Mutating a minibinder against NADH dehydrogenase assembly factor 3

Target, NADH dehydrogenase [ubiquinone] 1 alpha subcomplex assembly factor 3 from Rhodospirillales (possibly a single domain of it): MSLDISPEIPVGRQIIQRYGECRFVISELLYKCPVVVFSNKTNIWDVTLLPNDESILGLIPIILDEGHVDLLLLGCGEVISPLTENIRSEFKKKNIIVENMDTGAACRTFNVLIAEDRRVAAALIPVN

Starting minibinder, 92 residues: NKFKKVSEEGKKALRRFKKFLEKALKRGKLKEEDKEIIEEIVKAFEKMENIEKQILIYAYALEDVVKAGTFRLFKYFAEKALKLIREILASQ

The two are predicted to dock like this:
């Protein structure tokens, strides 16, 4: 899926340009795996396409190591999956709000928030 | 025709989005304060003659966050959308 309606994003920030067919195009680079997208770079997220709670909580140190993130968008696949209150509480202990959504919604939301200079990261599971 | 084409596609998108928000209001998934903001947005859409790209960006973002039930992001995007709509209407 191409993101046909995209905001103007300042030079030097990541932009999610395409998703679908089990891949992403992010700032001109192709990814065929789960990723964590920050404002200035994109990391591989070493998880399966159906991450368990442990894998999701594993995002905490990754995000803290990068820093300057108070909001995580969790693009959890083709459909929204619920997050437990335990997971939300563990992120909140580190001052990170988690919002889960389908992957496409997370891609679009990330671009809008980055364009508005929000302190956001997106952890994304690829979809078809 | 470039401007008119974008305007027509924008109007169709906003009409679909309006119907989506009206359904969300009926299903009672929104807080009362959020309902007031949505009602104002829906009424404002009926008055808009010029549909800027940024309005469509906010409309799609609102639809995504309503479907996800992410209330913090809903309020954020709703307030941004309403502010921009008010500026556009004031200039018409």
């Amino acid at each position: 899926m191409s993101l046909d309606i995209s905001p103007e994003i300042p030079v030097g920030r990541q932009i999610i340009q395409r998703y679908g067919e089990c891949r992403f195009v992010i700032s001109e680079l192709l990814y065929k795996c789960p990723v964590v997208v920050f404002s200035n770079k994109t990391n591989i997220w070493d998880v399966t396409l159906l991450p368990n709670d442990e894998s999701i909580l594993g995002l905490i140190p990754i995000i803290l190591d990068e820093g300057h993130v108070d909001l995580l968008l969790l693009g959890c696949g083709e459909v929204i999956s619920p997050l437990t209150e335990n997971i939300r509480s563990e992120f909140k202990k580190k001052n990170i709000i988690v919002e889960n959504m389908d992957t496409g919604a997370a891609c679009r939301t990330f671009n809008v928030l980055i364009a508005e200079d929000r302190r956001v990261a997106a952890a994304l599971i690829p979809v078809n | 025709n470039k401007f008119k084409k974008v305007s027509e596609e924008g109007k169709k998108a906003l009409r679909r989005f309006k119907k989506f928000l009206e359904k969300a209001l009926k299903r009672g998934k929104l807080k009362e304060e959020d309902k007031e903001i949505i009602e104002e947005i829906v009424k404002a859409f009926e008055k808009m003659e010029n549909i800027e790209k940024q309005i469509l960006i906010y409309a799609y973002a609102l639809e995504d966050v309503v479907k996800a039930g992410t209330f913090r992001l809903f309020k954020y995007f709703a307030e941004k959308a309403l502010k921009l709509i008010r500026e556009i209407l004031a200039s018409q």

The site on the target combines a helical face (A105, R108, T109, V112, L113, E116), strand residues including I97, E99 and M101, and loop residues including I5, S6, P7 and R118. The binder meets it with helices 3 and 4 and the loop between them. All structures here are computer models, and every binding outcome is a prediction drawn from them, not a measurement.

Each variant adds one mutation to the incumbent, meaning the best design so far, and is compared with it.

Variant 1. The predicted affinity of the E36K variant, set against the incumbent, comes out about even. Position 36, in binder helix 2, makes no lasting target contact with either charge. Elsewhere, binder K80 gains a salt bridge to target E116, with no clear benefit. The starting design stays the incumbent.

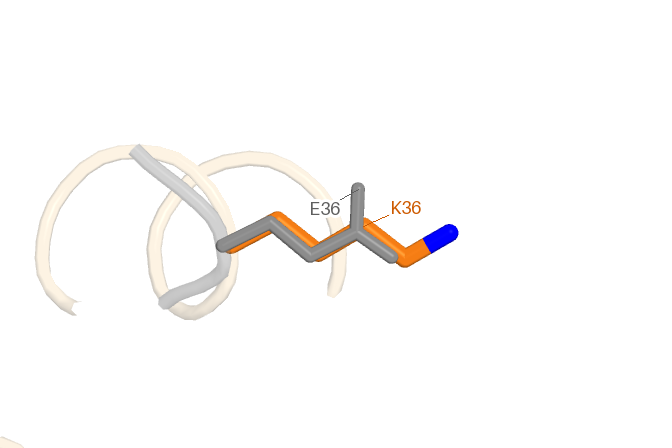
E36K, with the old side chain in gray and the new in orange; target residues are blue in these close-ups, but none is near enough to appear here. These views use one predicted model apiece and draw its polar contacts as dashes; a bond that most other predictions lack is treated as absent in the text.

Variant 2. What F77Y does to predicted binding is weaken it drastically. F77, in binder helix 4, rests against target T109, V112 and L113, and with tyrosine the complex cannot be modeled reliably. The only addition is a hydroxyl, so the likely problem is that this largely nonpolar patch lacks room or a hydrogen-bond partner for it.

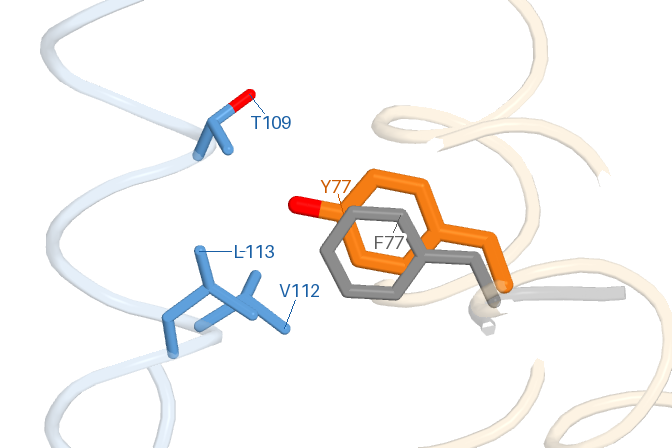
F77Y with target T109, V112 and L113.

Variant 3. The F77M mutant is expected to bind much less avidly than the incumbent. Methionine still reaches target V112 and L113 but loses T109. Binder Y58 picks up target V112, while binder I57 leaves target S6, binder L73 leaves target L113, and binder Y76 loses its hydrogen bond to target E116. Hydrophobicity alone seems insufficient: the flat, rigid ring may also keep its neighbors seated.

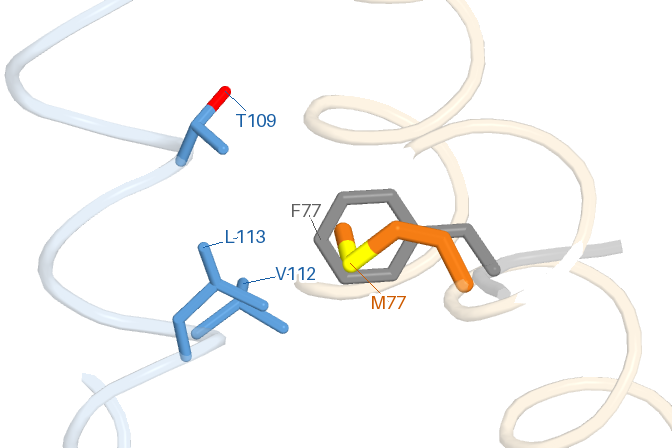
F77M with target T109, V112 and L113.

Variant 4. D64E in the binder: predicted to be a far poorer binder than the incumbent. Like aspartate, glutamate at this helix 3 position lies against target A105 and forms a salt bridge with target R108. Binder K53 and K80 even gain salt bridges to target D4 and E116, and binder L56 meets target L3, though binder I57 loses target S6. These contacts do not account for so large a drop. Perhaps the extra methylene forces the helix to sit differently.

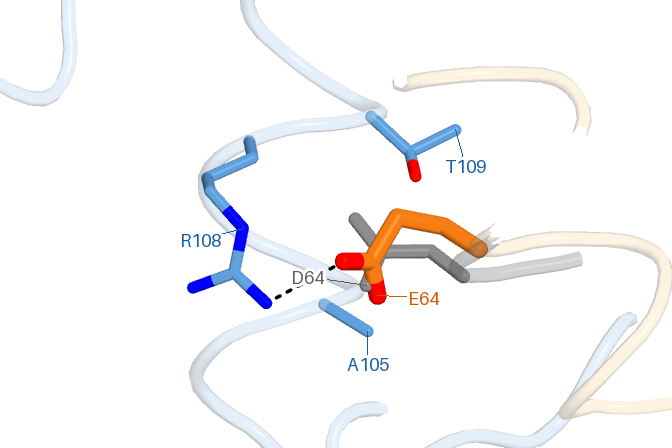
D64E with target A105, R108 and T109.

Variant 5. Carrying L73M, the binder is impaired in predicted binding relative to the incumbent. The leucine, in binder helix 4, touches target E99 and L113, whereas methionine keeps only E99. A new contact between binder L56 and target I5 does not make up the difference. A branched side chain probably fills this space better than a slim, flexible one.

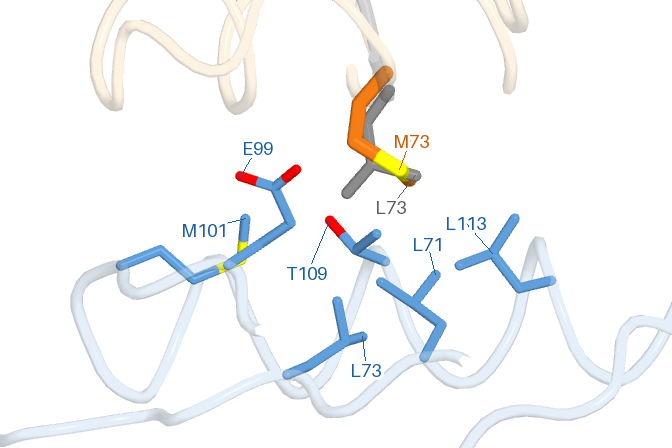
L73M in the binder, with target L71, L73, E99, M101, T109 and L113.

Variant 6. The computed affinity of the D64L variant comes out far behind the incumbent's. No trustworthy bound arrangement emerges, so there are no new contacts to read. Leucine might suit target A105, but it cannot replace the salt bridge to target R108, and it may leave that charge crowded and unpaired.

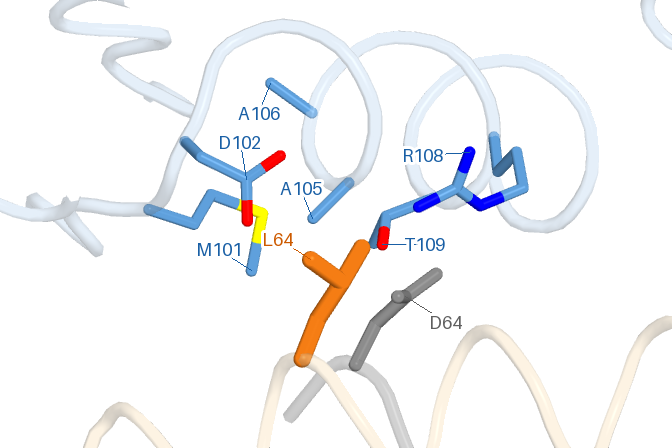
D64L laid onto the earlier design's pose, with target M101, D102, A105, A106, R108 and T109.

Variant 7. A68G is predicted to weaken binding. The alanine methyl, in binder helix 3, sits against target M101, while glycine only grazes target I80 and N100. Losing that small hydrophobic contact is a plausible cause, as is glycine's tendency to loosen a helix.

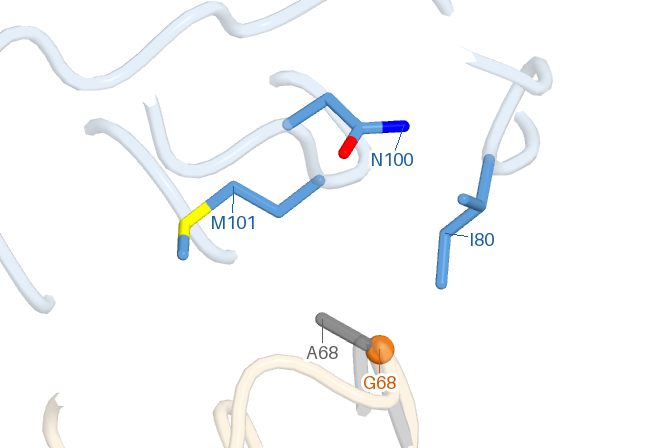
A68G with target I80, N100 and M101.

Variant 8. The I57E mutant should, by prediction, bind far less avidly than the incumbent. I57, in binder helix 3, nestles between the target's I5, S6 and P7 loop and its helical V112. With glutamate, the binder's placement becomes uncertain. Burying a carboxylate among these mostly nonpolar groups would cost it water without supplying a countercharge.

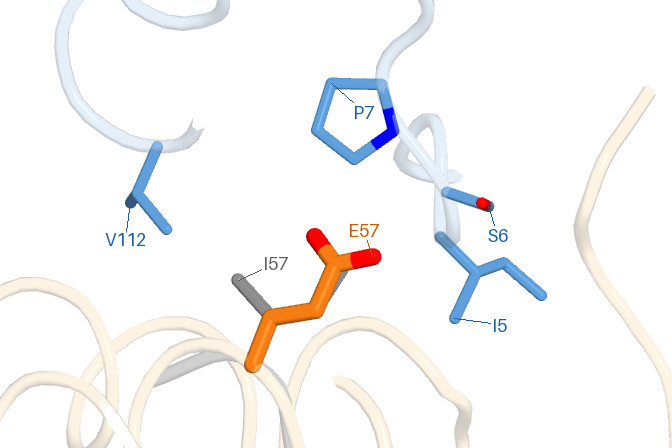
I57E with target I5, S6, P7 and V112.

Variant 9. K80G in the binder: likely a much poorer binder than the incumbent, going by the model. The lysine, in helix 4, only brushes target E116. Glycine has no persistent contact, and binder I57 also loses target S6. That is little to lose for such a penalty, so I suspect that glycine destabilizes the helix carrying Y76 and F77. Removing a positive charge near target E116 may contribute too.

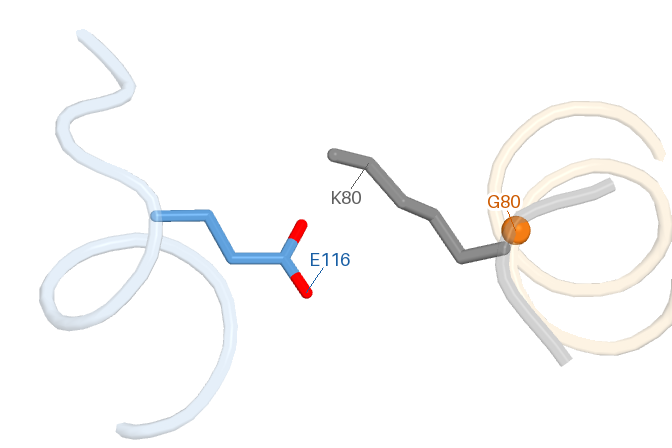
K80G with target E116.

Variant 10. Carrying A68H, the binder is predicted to bind less well than the incumbent. Histidine keeps target M101, adds I80 and D102, and hydrogen-bonds to both the backbone and side chain of D102. Binder T70 also reaches target M101, and binder K80 pairs with target E116. The richer contacts do not explain the decline, but the ring may be costly to fit and desolvate. Together with A68G, this suggests that alanine is about the size this spot accepts.

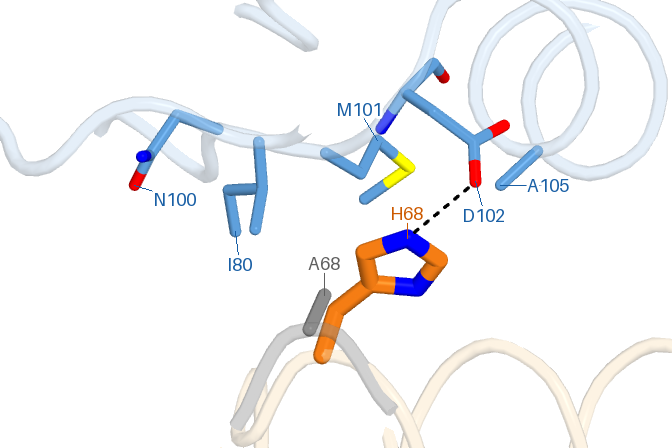
A68H with target I80, N100, M101, D102 and A105.

Variant 11. The predicted affinity of the T70S variant comes out ahead of the incumbent's. In the loop between binder helices 3 and 4, threonine simply leans on target E99, whereas serine hydrogen-bonds to it. Dropping the methyl presumably lets the hydroxyl turn toward the carboxylate. T70S is carried forward as the new incumbent.

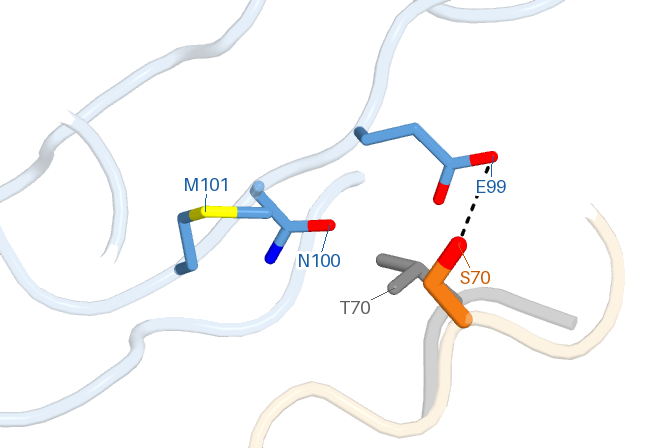
T70S with target E99, N100 and M101.

Variant 12. What L21A does to modeled binding is weaken it sharply. Neither residue at this position in binder helix 1 holds a target contact, and the only interface change is binder K53 losing target I5. The cause may be indirect: if leucine helps pack the helical bundle, alanine would leave a cavity and unsettle the binding face.

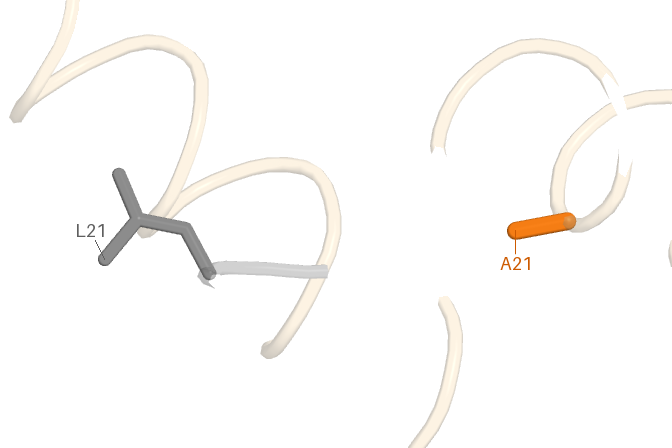
L21A, with the old binder laid onto the new pose and no target residue close enough to draw.

Variant 13. The E39K mutant is expected to bind less avidly than the incumbent. Position 39, in binder helix 2, stays clear of the target before and after, so contacts offer no explanation. The reversal could disturb charge pairing within the binder, although the same swap at position 36 is about neutral.

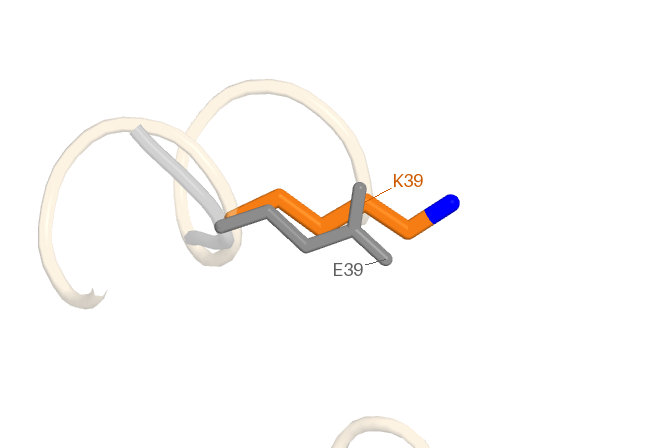
E39K, with no target residue close enough to draw.

Variant 14. I57R in the binder: predicted to be a far poorer binder than the incumbent. Arginine touches target I5 and P7 and hydrogen-bonds to the backbone of I5 and S6. However, it gives up target V112, and binder K53 loses its own hydrogen bond to the target S6 backbone. With both charges faring badly, this position appears to need nonpolar bulk linking the target's loop and helix.

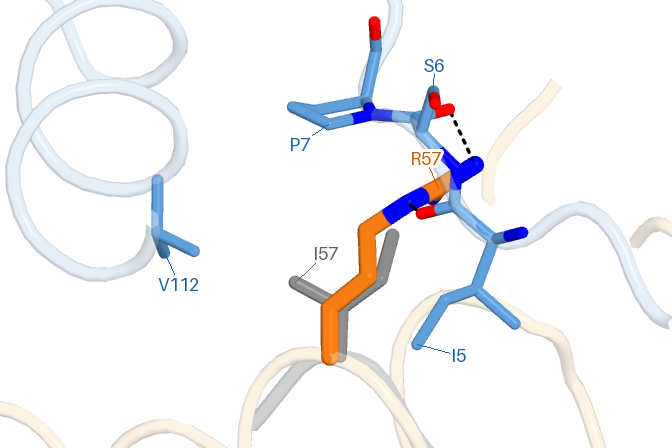
I57R with target I5, S6, P7 and V112.

Variant 15. Carrying D64Q, the binder is severely impaired in predicted binding. Glutamine still lies against target A105 and R108 but cannot form the salt bridge, and a new one between binder R72 and target E99 does not rescue it. Since glutamate keeps the charge and also does badly, the position seems to need aspartate's short reach, probably along with its charge.

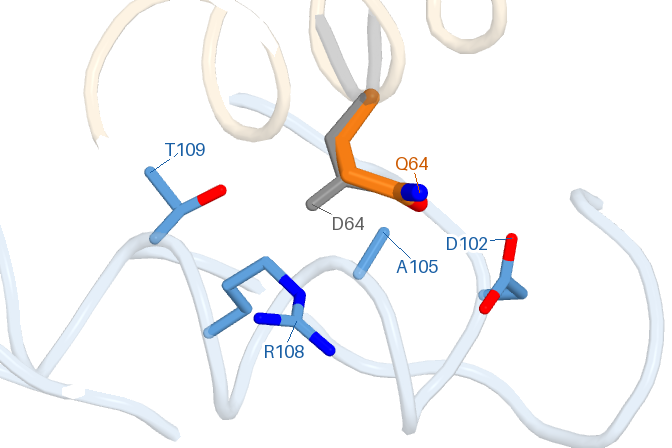
D64Q with target D102, A105, R108 and T109.

Variant 16. The computed affinity of the F77R variant falls far behind the incumbent's. The phenyl ring's fit against target T109, V112 and L113 gives way to a complex with no dependable orientation. A long, charged side chain is a poor chemical match for that patch, and the tyrosine and methionine results suggest that shape matters as well.

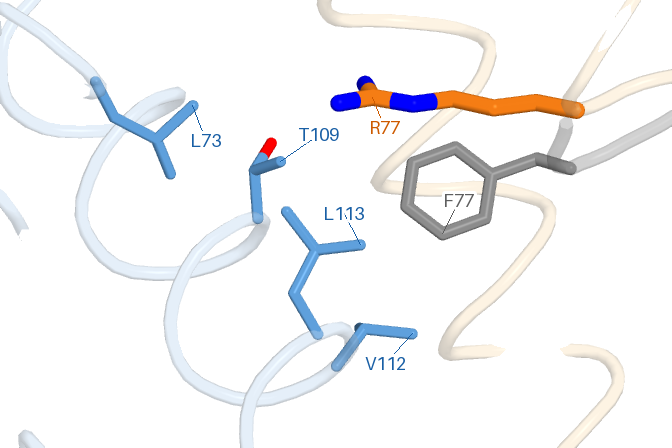
F77R laid onto the earlier design's pose, with target L73, T109, V112 and L113.

Variant 17. I37T is predicted to strengthen binding. Neither isoleucine nor threonine at this position in binder helix 2 stays in touch with the target, but binder R72 gains a salt bridge to target E99. A subtle shift within the bundle may favor that pairing. This is tentative, because the same bridge appears in the much weaker D64Q variant. I37T joins T70S in the incumbent.

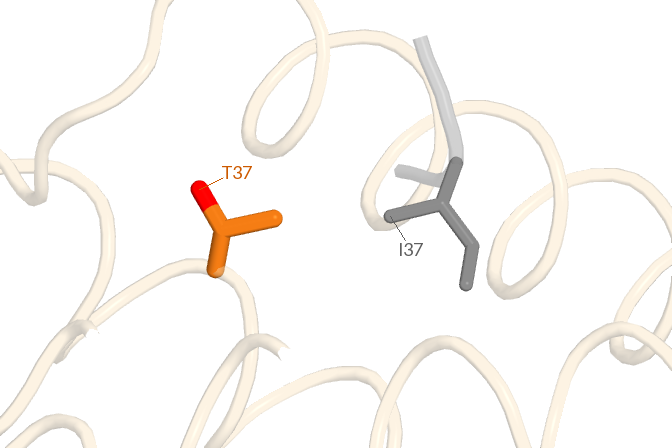
I37T, with the old binder laid onto the new pose and no target residue close enough to draw.

Variant 18. The E52P mutant is expected to bind about as well as the incumbent. Position 52, in the loop before binder helix 3, has no sustained target contact in either form, and loops often accommodate proline. Binder K80 loses its packing against target E116 at no clear cost. The mutation is not kept.

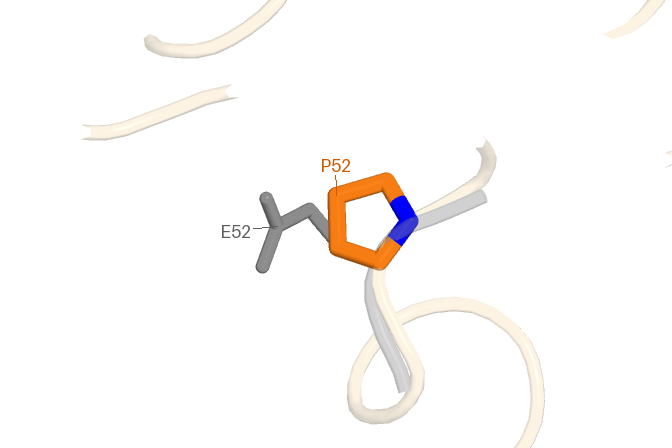
E52P, with no target residue close enough to draw.

The best design overall is I37T+T70S, which is predicted to bind far better than the start and has a confidently modeled interface.

Final sequence: NKFKKVSEEGKKALRRFKKFLEKALKRGKLKEEDKETIEEIVKAFEKMENIEKQILIYAYALEDVVKAGSFRLFKYFAEKALKLIREILASQ

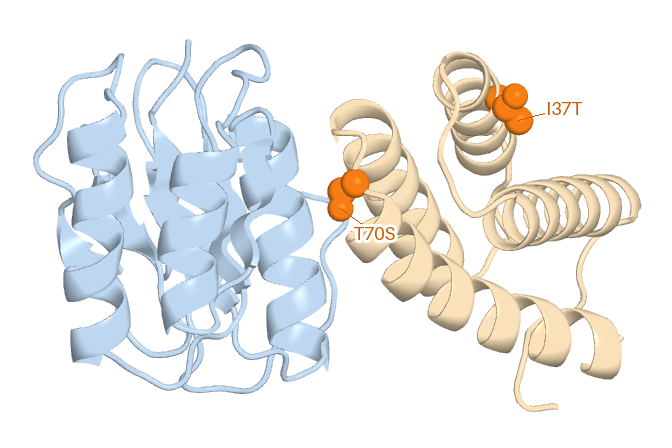
The whole final complex, with the target in pale blue, the binder in pale orange and the side chains at I37T and T70S as orange spheres.

So what does this target want? The predictions favor a closely fitted nonpolar center: binder F77 against target T109, V112 and L113, binder I57 between the target's S6 and P7 loop and V112, a branched leucine at binder position 73, and a small alanine at binder position 68 against target M101.

Around that center, they favor short polar side chains, with binder D64 pairing with target R108 and binder S70 donating a hydrogen bond to target E99. Lysine at binder position 80, near target E116, is much preferred to glycine. The final model also has binder R72 paired with target E99, binder Y58 and Y76 hydrogen-bonded to target E116, binder K53 on the target S6 backbone, and binder L56 and Y60 against target I5, though no mutation tests these directly.

The predictions argue against charge at binder positions 57 and 77, even close substitutes for F77 or D64, extra bulk at 68, and glycine in the interface helices. Away from the interface, they favor keeping binder L21 and E39 and placing threonine at 37. Added hydrogen bonds or salt bridges do not by themselves bring better predicted binding, and seem to help only when the surrounding fit is preserved.